# Nanobody side-chain changes against a Micromonospora deaminase-reductase domain protein

The target is a bacterial bifunctional deaminase-reductase C-terminal domain-containing protein from Micromonospora.

Target sequence, possibly one domain of the protein: MRKLVYYIATTLDGFIAGPDGADPTGPGGFWPVPDDYLHHLVSEYPETLPGPARQAFGITDQGSRFDTVLEGRHSYEVGLKAGVTDAYPHLRHLVFSRTLGSSPDPAVEVIGQDPIATVRELKRHDGKDVWVIGGGALAGALYPEIDQLIIKLAPLTIGAGIPLFGRDAVFTPRTWRLTDHTVLDSGALFLTYTRTQTGNEPA

The site combines largely nonpolar helical surfaces with loops rich in glycine and proline. The binder is a 115-residue nanobody.

Starting design: QVQLVESGGALVQPGGSLRLSCAASGFTVKLQNMRWYRQAPGKEREWVAGMYVFYGSISYEDSVKGRFTISRDDARNTVYLQMNSLKPEDTAVYYCNVAYSEDYWGQGTQVTVSS

Numbering runs sequentially along each chain, without an antibody scheme. At the start, the binder's CDR1 and CDR3 loops form hydrogen bonds along the target stretch from Thr25 to Asp35, while CDR2 lies against target residues including Pro27, Leu38, Pro50, Phe57 and Ala82.

Every gain, loss and neutral result here, like every structure, is computed rather than measured. Each trial modifies the reference, meaning the best design so far, and is compared with it.

## Trial 1: Gly56 to Ile

Binder Gly56, in CDR2, only grazes target Pro52. With Ile here, the design ranks lower and is set aside. The new side chain rests against target Pro52, Ala53 and Ala56, so added contact is not enough. The loop may need the backbone freedom of glycine.

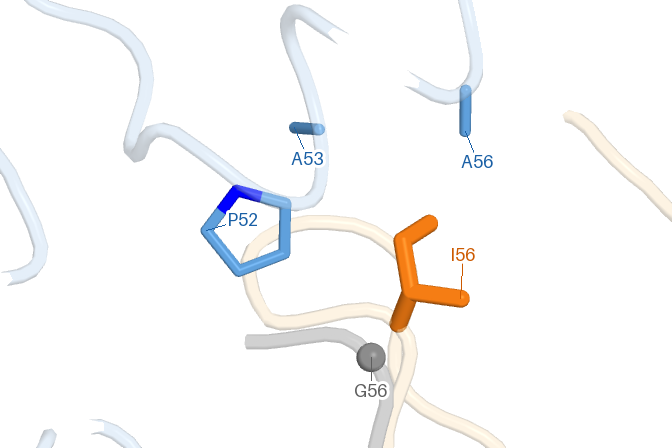
Gly56 to Ile, with the old residue in gray, the new one in orange, and target Pro52, Ala53 and Ala56 in blue. Here and below, any dashes link polar atoms that lie close in one sampled model; only those that persist from model to model count as bonds in the text.

## Trial 2: Lys30 to Arg

In CDR1, binder Lys30 makes marginal contact with target Ala56. Arg leaves the prediction about level, and Lys stays. Arg30 forms a hydrogen bond to the Ala56 backbone, while binder Phe54 loses contact with target Thr25. The gain and loss may offset each other.

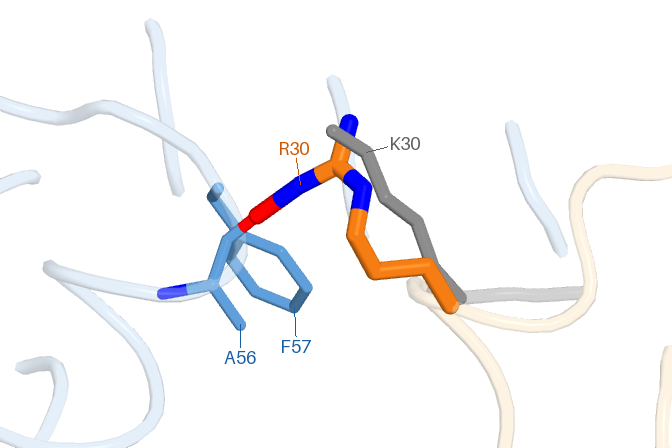
Lys30 to Arg, beside target Ala56 and Phe57.

## Trial 3: Val53 to Leu

Binder Val53, in CDR2, sits against target Phe57. The change to Leu is predicted to improve binding, and this design becomes the reference.

Leu53 keeps Phe57 and also reaches target Leu38, and binder Leu31 gains contact with target Ala56. Hydrogen bonds from binder Arg35 to the target Gly29 backbone and from binder Tyr100 to target Asp35 disappear. The longer side chain probably fills this nonpolar patch well enough to outweigh those losses.

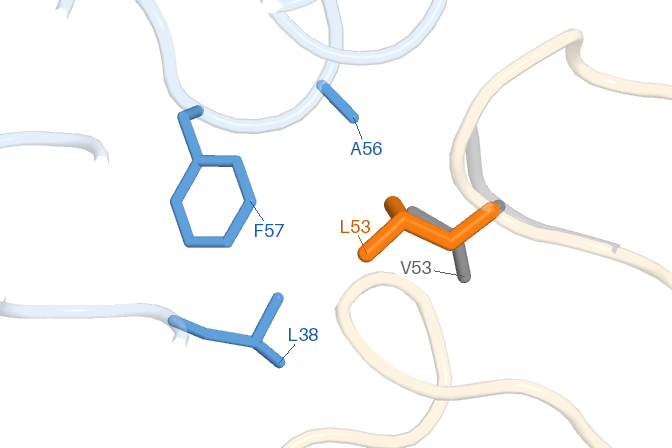
Val53 to Leu, with target Leu38, Ala56 and Phe57.

## Trial 4: Arg35 to Lys and Phe54 to Ile

Binder Arg35, in CDR1, now just brushes target Gly29. Binder Phe54, in CDR2, nestles among target Thr25, Val33, Leu38, Leu49 and Pro50, and shares a backbone hydrogen bond with target Ala53. The pair of changes comes out behind in the prediction, and neither is kept.

Lys35 has no stable partner. Ile54 retains only Pro50 and the backbone bond, although binder Gln32 and Tyr100 gain hydrogen bonds to target Asp35. Lost ring packing is a plausible cause, but this trial cannot separate the changes.

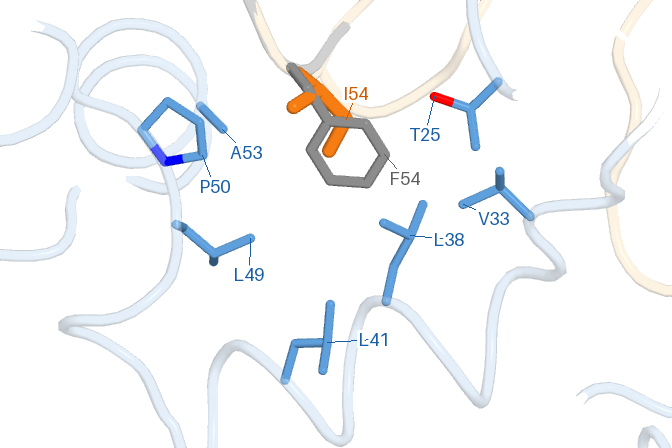
Phe54 to Ile, among target Thr25, Val33, Leu38, Leu49, Pro50 and Ala53.

## Trial 5: Ser59 to Arg

Binder Ser59, in CDR2, lies against target Pro27. Arg is expected to hurt, so Ser remains. Arg59 keeps the Pro27 contact and adds a hydrogen bond to the backbone of target Lys81. These contacts do not explain the decline, though restraining and desolvating a long, charged side chain may carry a cost.

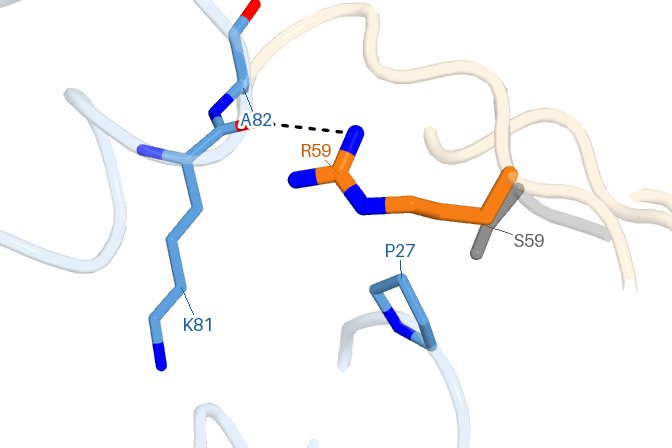
Ser59 to Arg, near target Pro27, Lys81 and Ala82.

## Trial 6: Tyr55 to Arg

Binder Tyr55, in CDR2, contacts target Pro50, Val78, Gly79, Ala82 and Ala87. The Arg variant ranks far lower and is dropped. Arg55 cannot be placed reliably, so its contacts are unknown. A flexible, charged side chain is probably a poor substitute for a ring on this nonpolar surface.

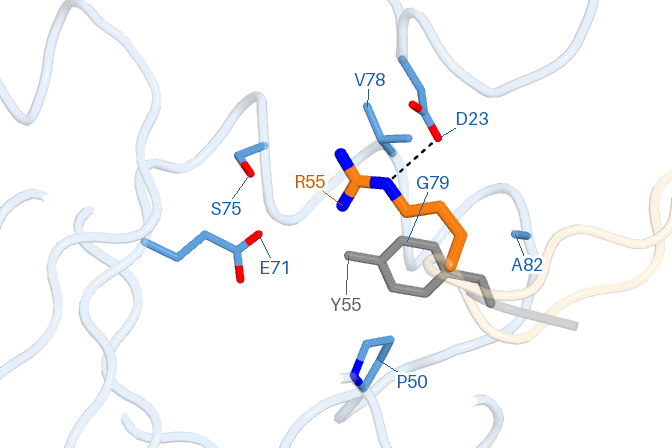
Tyr55 to Arg, with target residues including Pro50, Val78, Gly79 and Ala82.

## Trial 7: Phe54 to Ile

This time binder Phe54 changes alone, starting from its place among target Thr25, Val33, Leu38, Leu49 and Pro50. The design is predicted to bind much more weakly, and the reference holds.

Ile54 touches only Pro50 and lacks the backbone bond to target Ala53. A regained hydrogen bond from binder Tyr100 to target Asp35 does not compensate. The shorter, branched side chain apparently cannot span the pocket. The Ala53 bond survives in trial 4, which may account for the milder decline there.

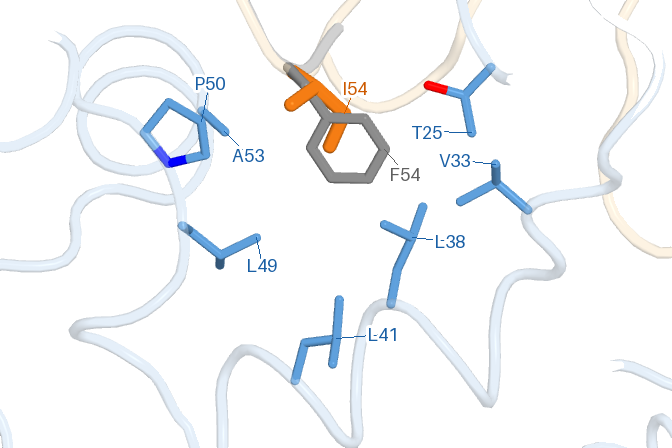
Phe54 to Ile, shown with target Thr25, Val33, Leu38, Leu49, Pro50 and Ala53.

## Trial 8: Tyr52 to Phe and Glu102 to Arg

Binder Tyr52, in CDR2, covers target Gly26 and Pro27, while binder Glu102, in CDR3, has no persistent target contact. Together the changes are predicted to impair binding and are not adopted.

Phe52 covers the same residues, and Arg102 also finds no partner, so the contacts leave the result unexplained. The charge reversal could matter, but it is not tested separately.

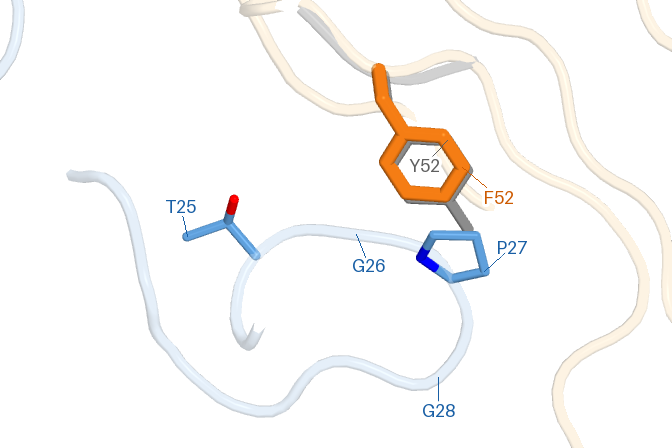
Tyr52 to Phe, beside the target loop from Thr25 to Gly28.

## Trial 9: Ser101 to Gln

In CDR3, binder Ser101 lightly touches target Pro32 and Pro34. Gln ranks about the same, and the reference keeps Ser. Gln101 settles more fully onto Pro34, but that contact seems to add little.

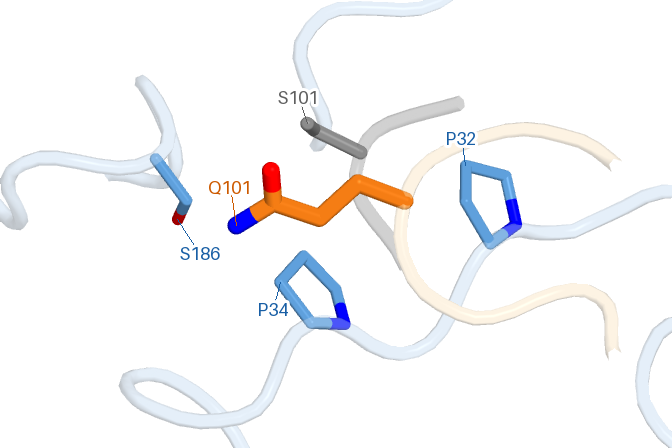
Ser101 to Gln, with target Pro32, Pro34 and Ser186.

## Trial 10: Tyr52 to Asp

The ring of binder Tyr52 rests on target Gly26 and Pro27. Replacing it with Asp is expected to hurt, and the change is discarded.

Asp52 keeps both contacts but brings its negative charge close to target Asp23. Binder Gln32, Arg35 and Trp47 gain hydrogen bonds to the target backbone, while binder Leu31 loses target Ala56. Charge repulsion probably helps cancel any benefit from the new bonds.

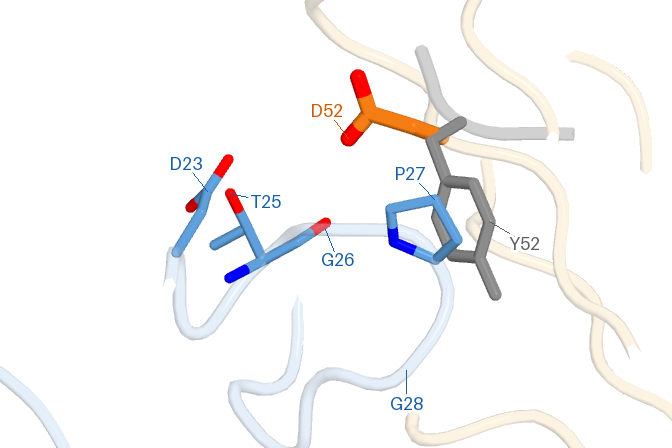
Tyr52 to Asp, near target Asp23, Gly26 and Pro27.

## Trial 11: Tyr52 to Phe and Ala99 to Leu

Binder Tyr52 again starts on target Gly26 and Pro27, and binder Ala99, in CDR3, has only slight contact with target Val33. This combination comes out ahead in the prediction, and both changes enter the reference.

Phe52 preserves the ring's contacts. Leu99 fits against target Phe30, Trp31 and Pro32, with a backbone hydrogen bond to Val33. Elsewhere, binder Gln32 bonds to the target backbone at Val33, and binder Arg35 does so at Thr25 and Gly26, while binder Ser59 leaves Pro27. The new hydrophobic packing is an attractive explanation, but neither change is tried alone, so the credit belongs to the pair.

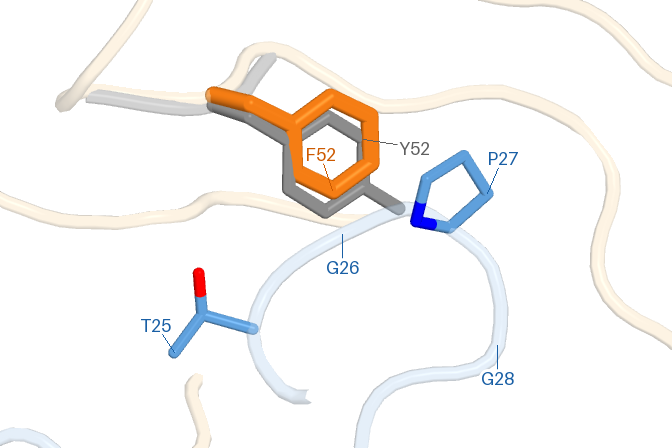
Tyr52 to Phe, with target Thr25, Gly26, Pro27 and Gly28.

## Trial 12: Tyr100 to Asn

Binder Tyr100, in CDR3, leans on target Asp35 and forms a hydrogen bond with it, while its backbone pairs with that of target Val33. The Asn design is predicted to bind more tightly and becomes the reference.

Asn100 preserves those hydrogen bonds and also engages the Asp35 backbone. A compact amide may match this polar spot better than a bulky ring does.

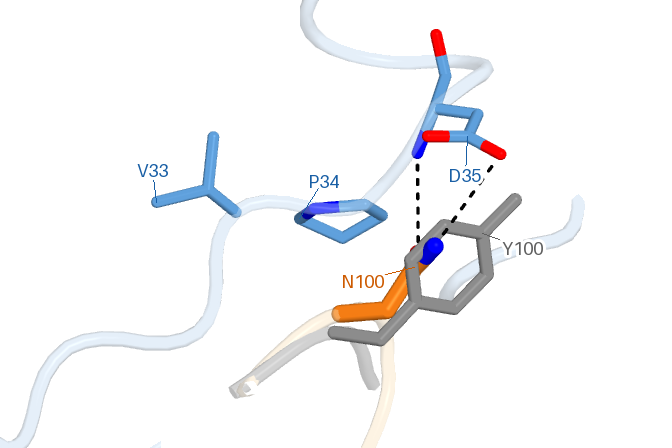
Tyr100 to Asn, alongside target Val33, Pro34 and Asp35.

## Trial 13: Phe27 to Asn

Binder Phe27, in CDR1, scarcely reaches target Asp35. With Asn, the design falls far behind in the prediction, so Phe is retained.

Asn27 makes no lasting target contact. Binder Leu31 loses target Ala56 and Phe57, and binder Gln32 loses its bond to the target Val33 backbone, although binder Phe54 picks up target Leu41. The losses along CDR1 suggest that Phe27 supports the loop's shape and positions its neighbors.

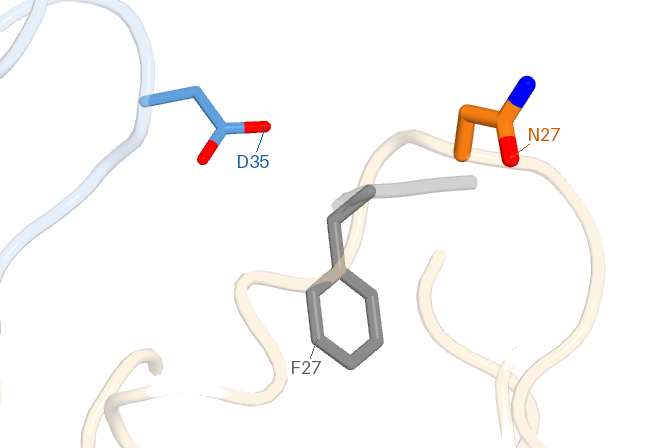
Phe27 to Asn, shown with target Asp35.

## Trial 14: Ser57 to Asn

Binder Ser57, in CDR2, sits against target Ala82. Asn makes essentially no difference to predicted binding and is not carried forward. It touches the same residue, which suggests that either small polar side chain serves here.

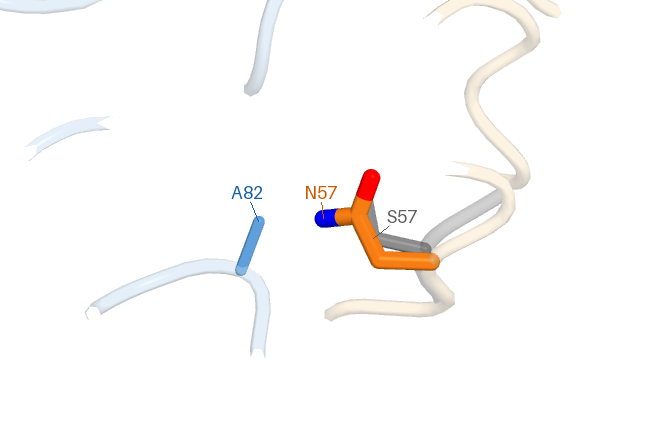
Ser57 to Asn, next to target Ala82.

## Trial 15: Leu53 to Arg and Phe54 to Leu

Binder Leu53 contacts target Leu38, Ala53 and Phe57, and binder Phe54 occupies its pocket of target Thr25, Val33, Leu38, Leu49 and Pro50. The double change is predicted to impair binding greatly and is dropped.

Arg53 still meets Leu38 and Phe57 but puts a charge beside them. Leu54 keeps only Pro50 and the backbone bond to Ala53, and binder Leu31 loses target Ala56. Both changes could contribute, and the reduced packing at position 54 resembles that seen with Ile.

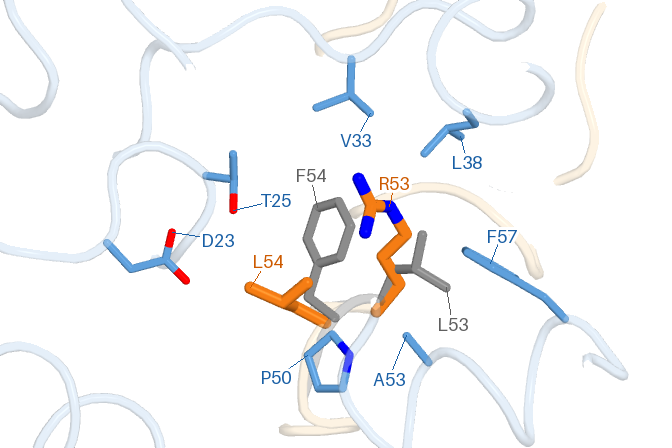
Leu53 to Arg and Phe54 to Leu, with target Thr25, Val33, Leu38, Pro50, Ala53 and Phe57.

## Trial 16: Tyr55 to Ile

Binder Tyr55 now spans target Pro50, Val78, Gly79, Ala82, Val84 and Ala87. Ile ranks far lower, leaving the reference unchanged.

Ile55 merely skims target Asp23, Pro52, Ala82 and Val84. Binder Leu53 also loses target Leu38, and binder Phe54 loses target Val33 and its backbone bond to target Ala53. Since both Ile and Arg fare poorly, the ring's size and shape probably matter beyond hydrophobicity alone, perhaps by seating the neighboring CDR2 residues.

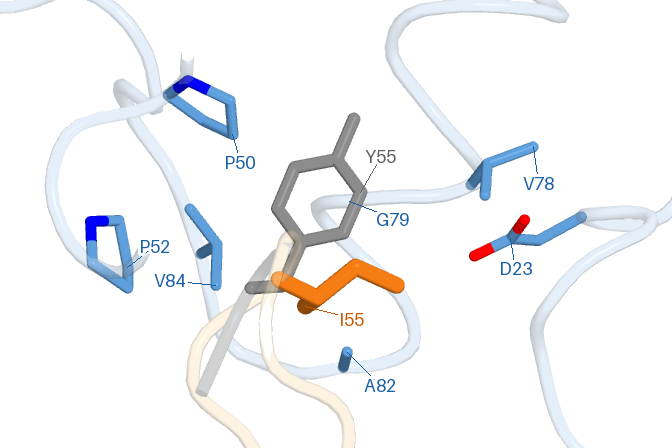
Tyr55 to Ile, among target Asp23, Pro50, Pro52, Val78, Ala82 and Val84.

## The final design

The best design carries Tyr52 to Phe, Val53 to Leu, Ala99 to Leu and Tyr100 to Asn. It ranks far higher than the start, and its interface is predicted with confidence.

Final sequence: QVQLVESGGALVQPGGSLRLSCAASGFTVKLQNMRWYRQAPGKEREWVAGMFLFYGSISYEDSVKGRFTISRDDARNTVYLQMNSLKPEDTAVYYCNVLNSEDYWGQGTQVTVSS

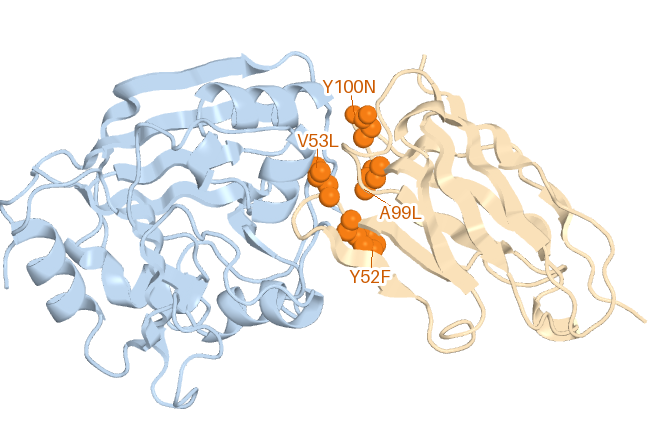
The final complex, with the target in pale blue, the binder in pale orange and the changed side chains as orange spheres.

## What this target wants from a binder

The predictions favor a hydrophobic, aromatic CDR2 core. Binder Phe54 fills the pocket around target Val33, Leu38 and Leu49, and binder Tyr55 covers target Pro50 and the patch from Val78 to Ala87. Beside them, Leu is preferred to Val at binder position 53, where it bridges target Leu38 and Phe57.

Along the target's Thr25 to Asp35 stretch, the predictions favor binder Phe52 and Leu99 as a pair, the first over target Gly26 and Pro27 and the second against target Phe30 to Pro32. They also favor a small amide at binder position 100, bonded to target Asp35. Binder Phe27 appears worth keeping as support for CDR1.

The predictions disfavor replacing the rings at binder positions 54 and 55, placing an acid at 52 near target Asp23, and introducing Ile at 56 or Arg at 59. The changes tried at binder positions 30, 57 and 101 are about neutral, and an extra contact or hydrogen bond does not by itself ensure better predicted binding.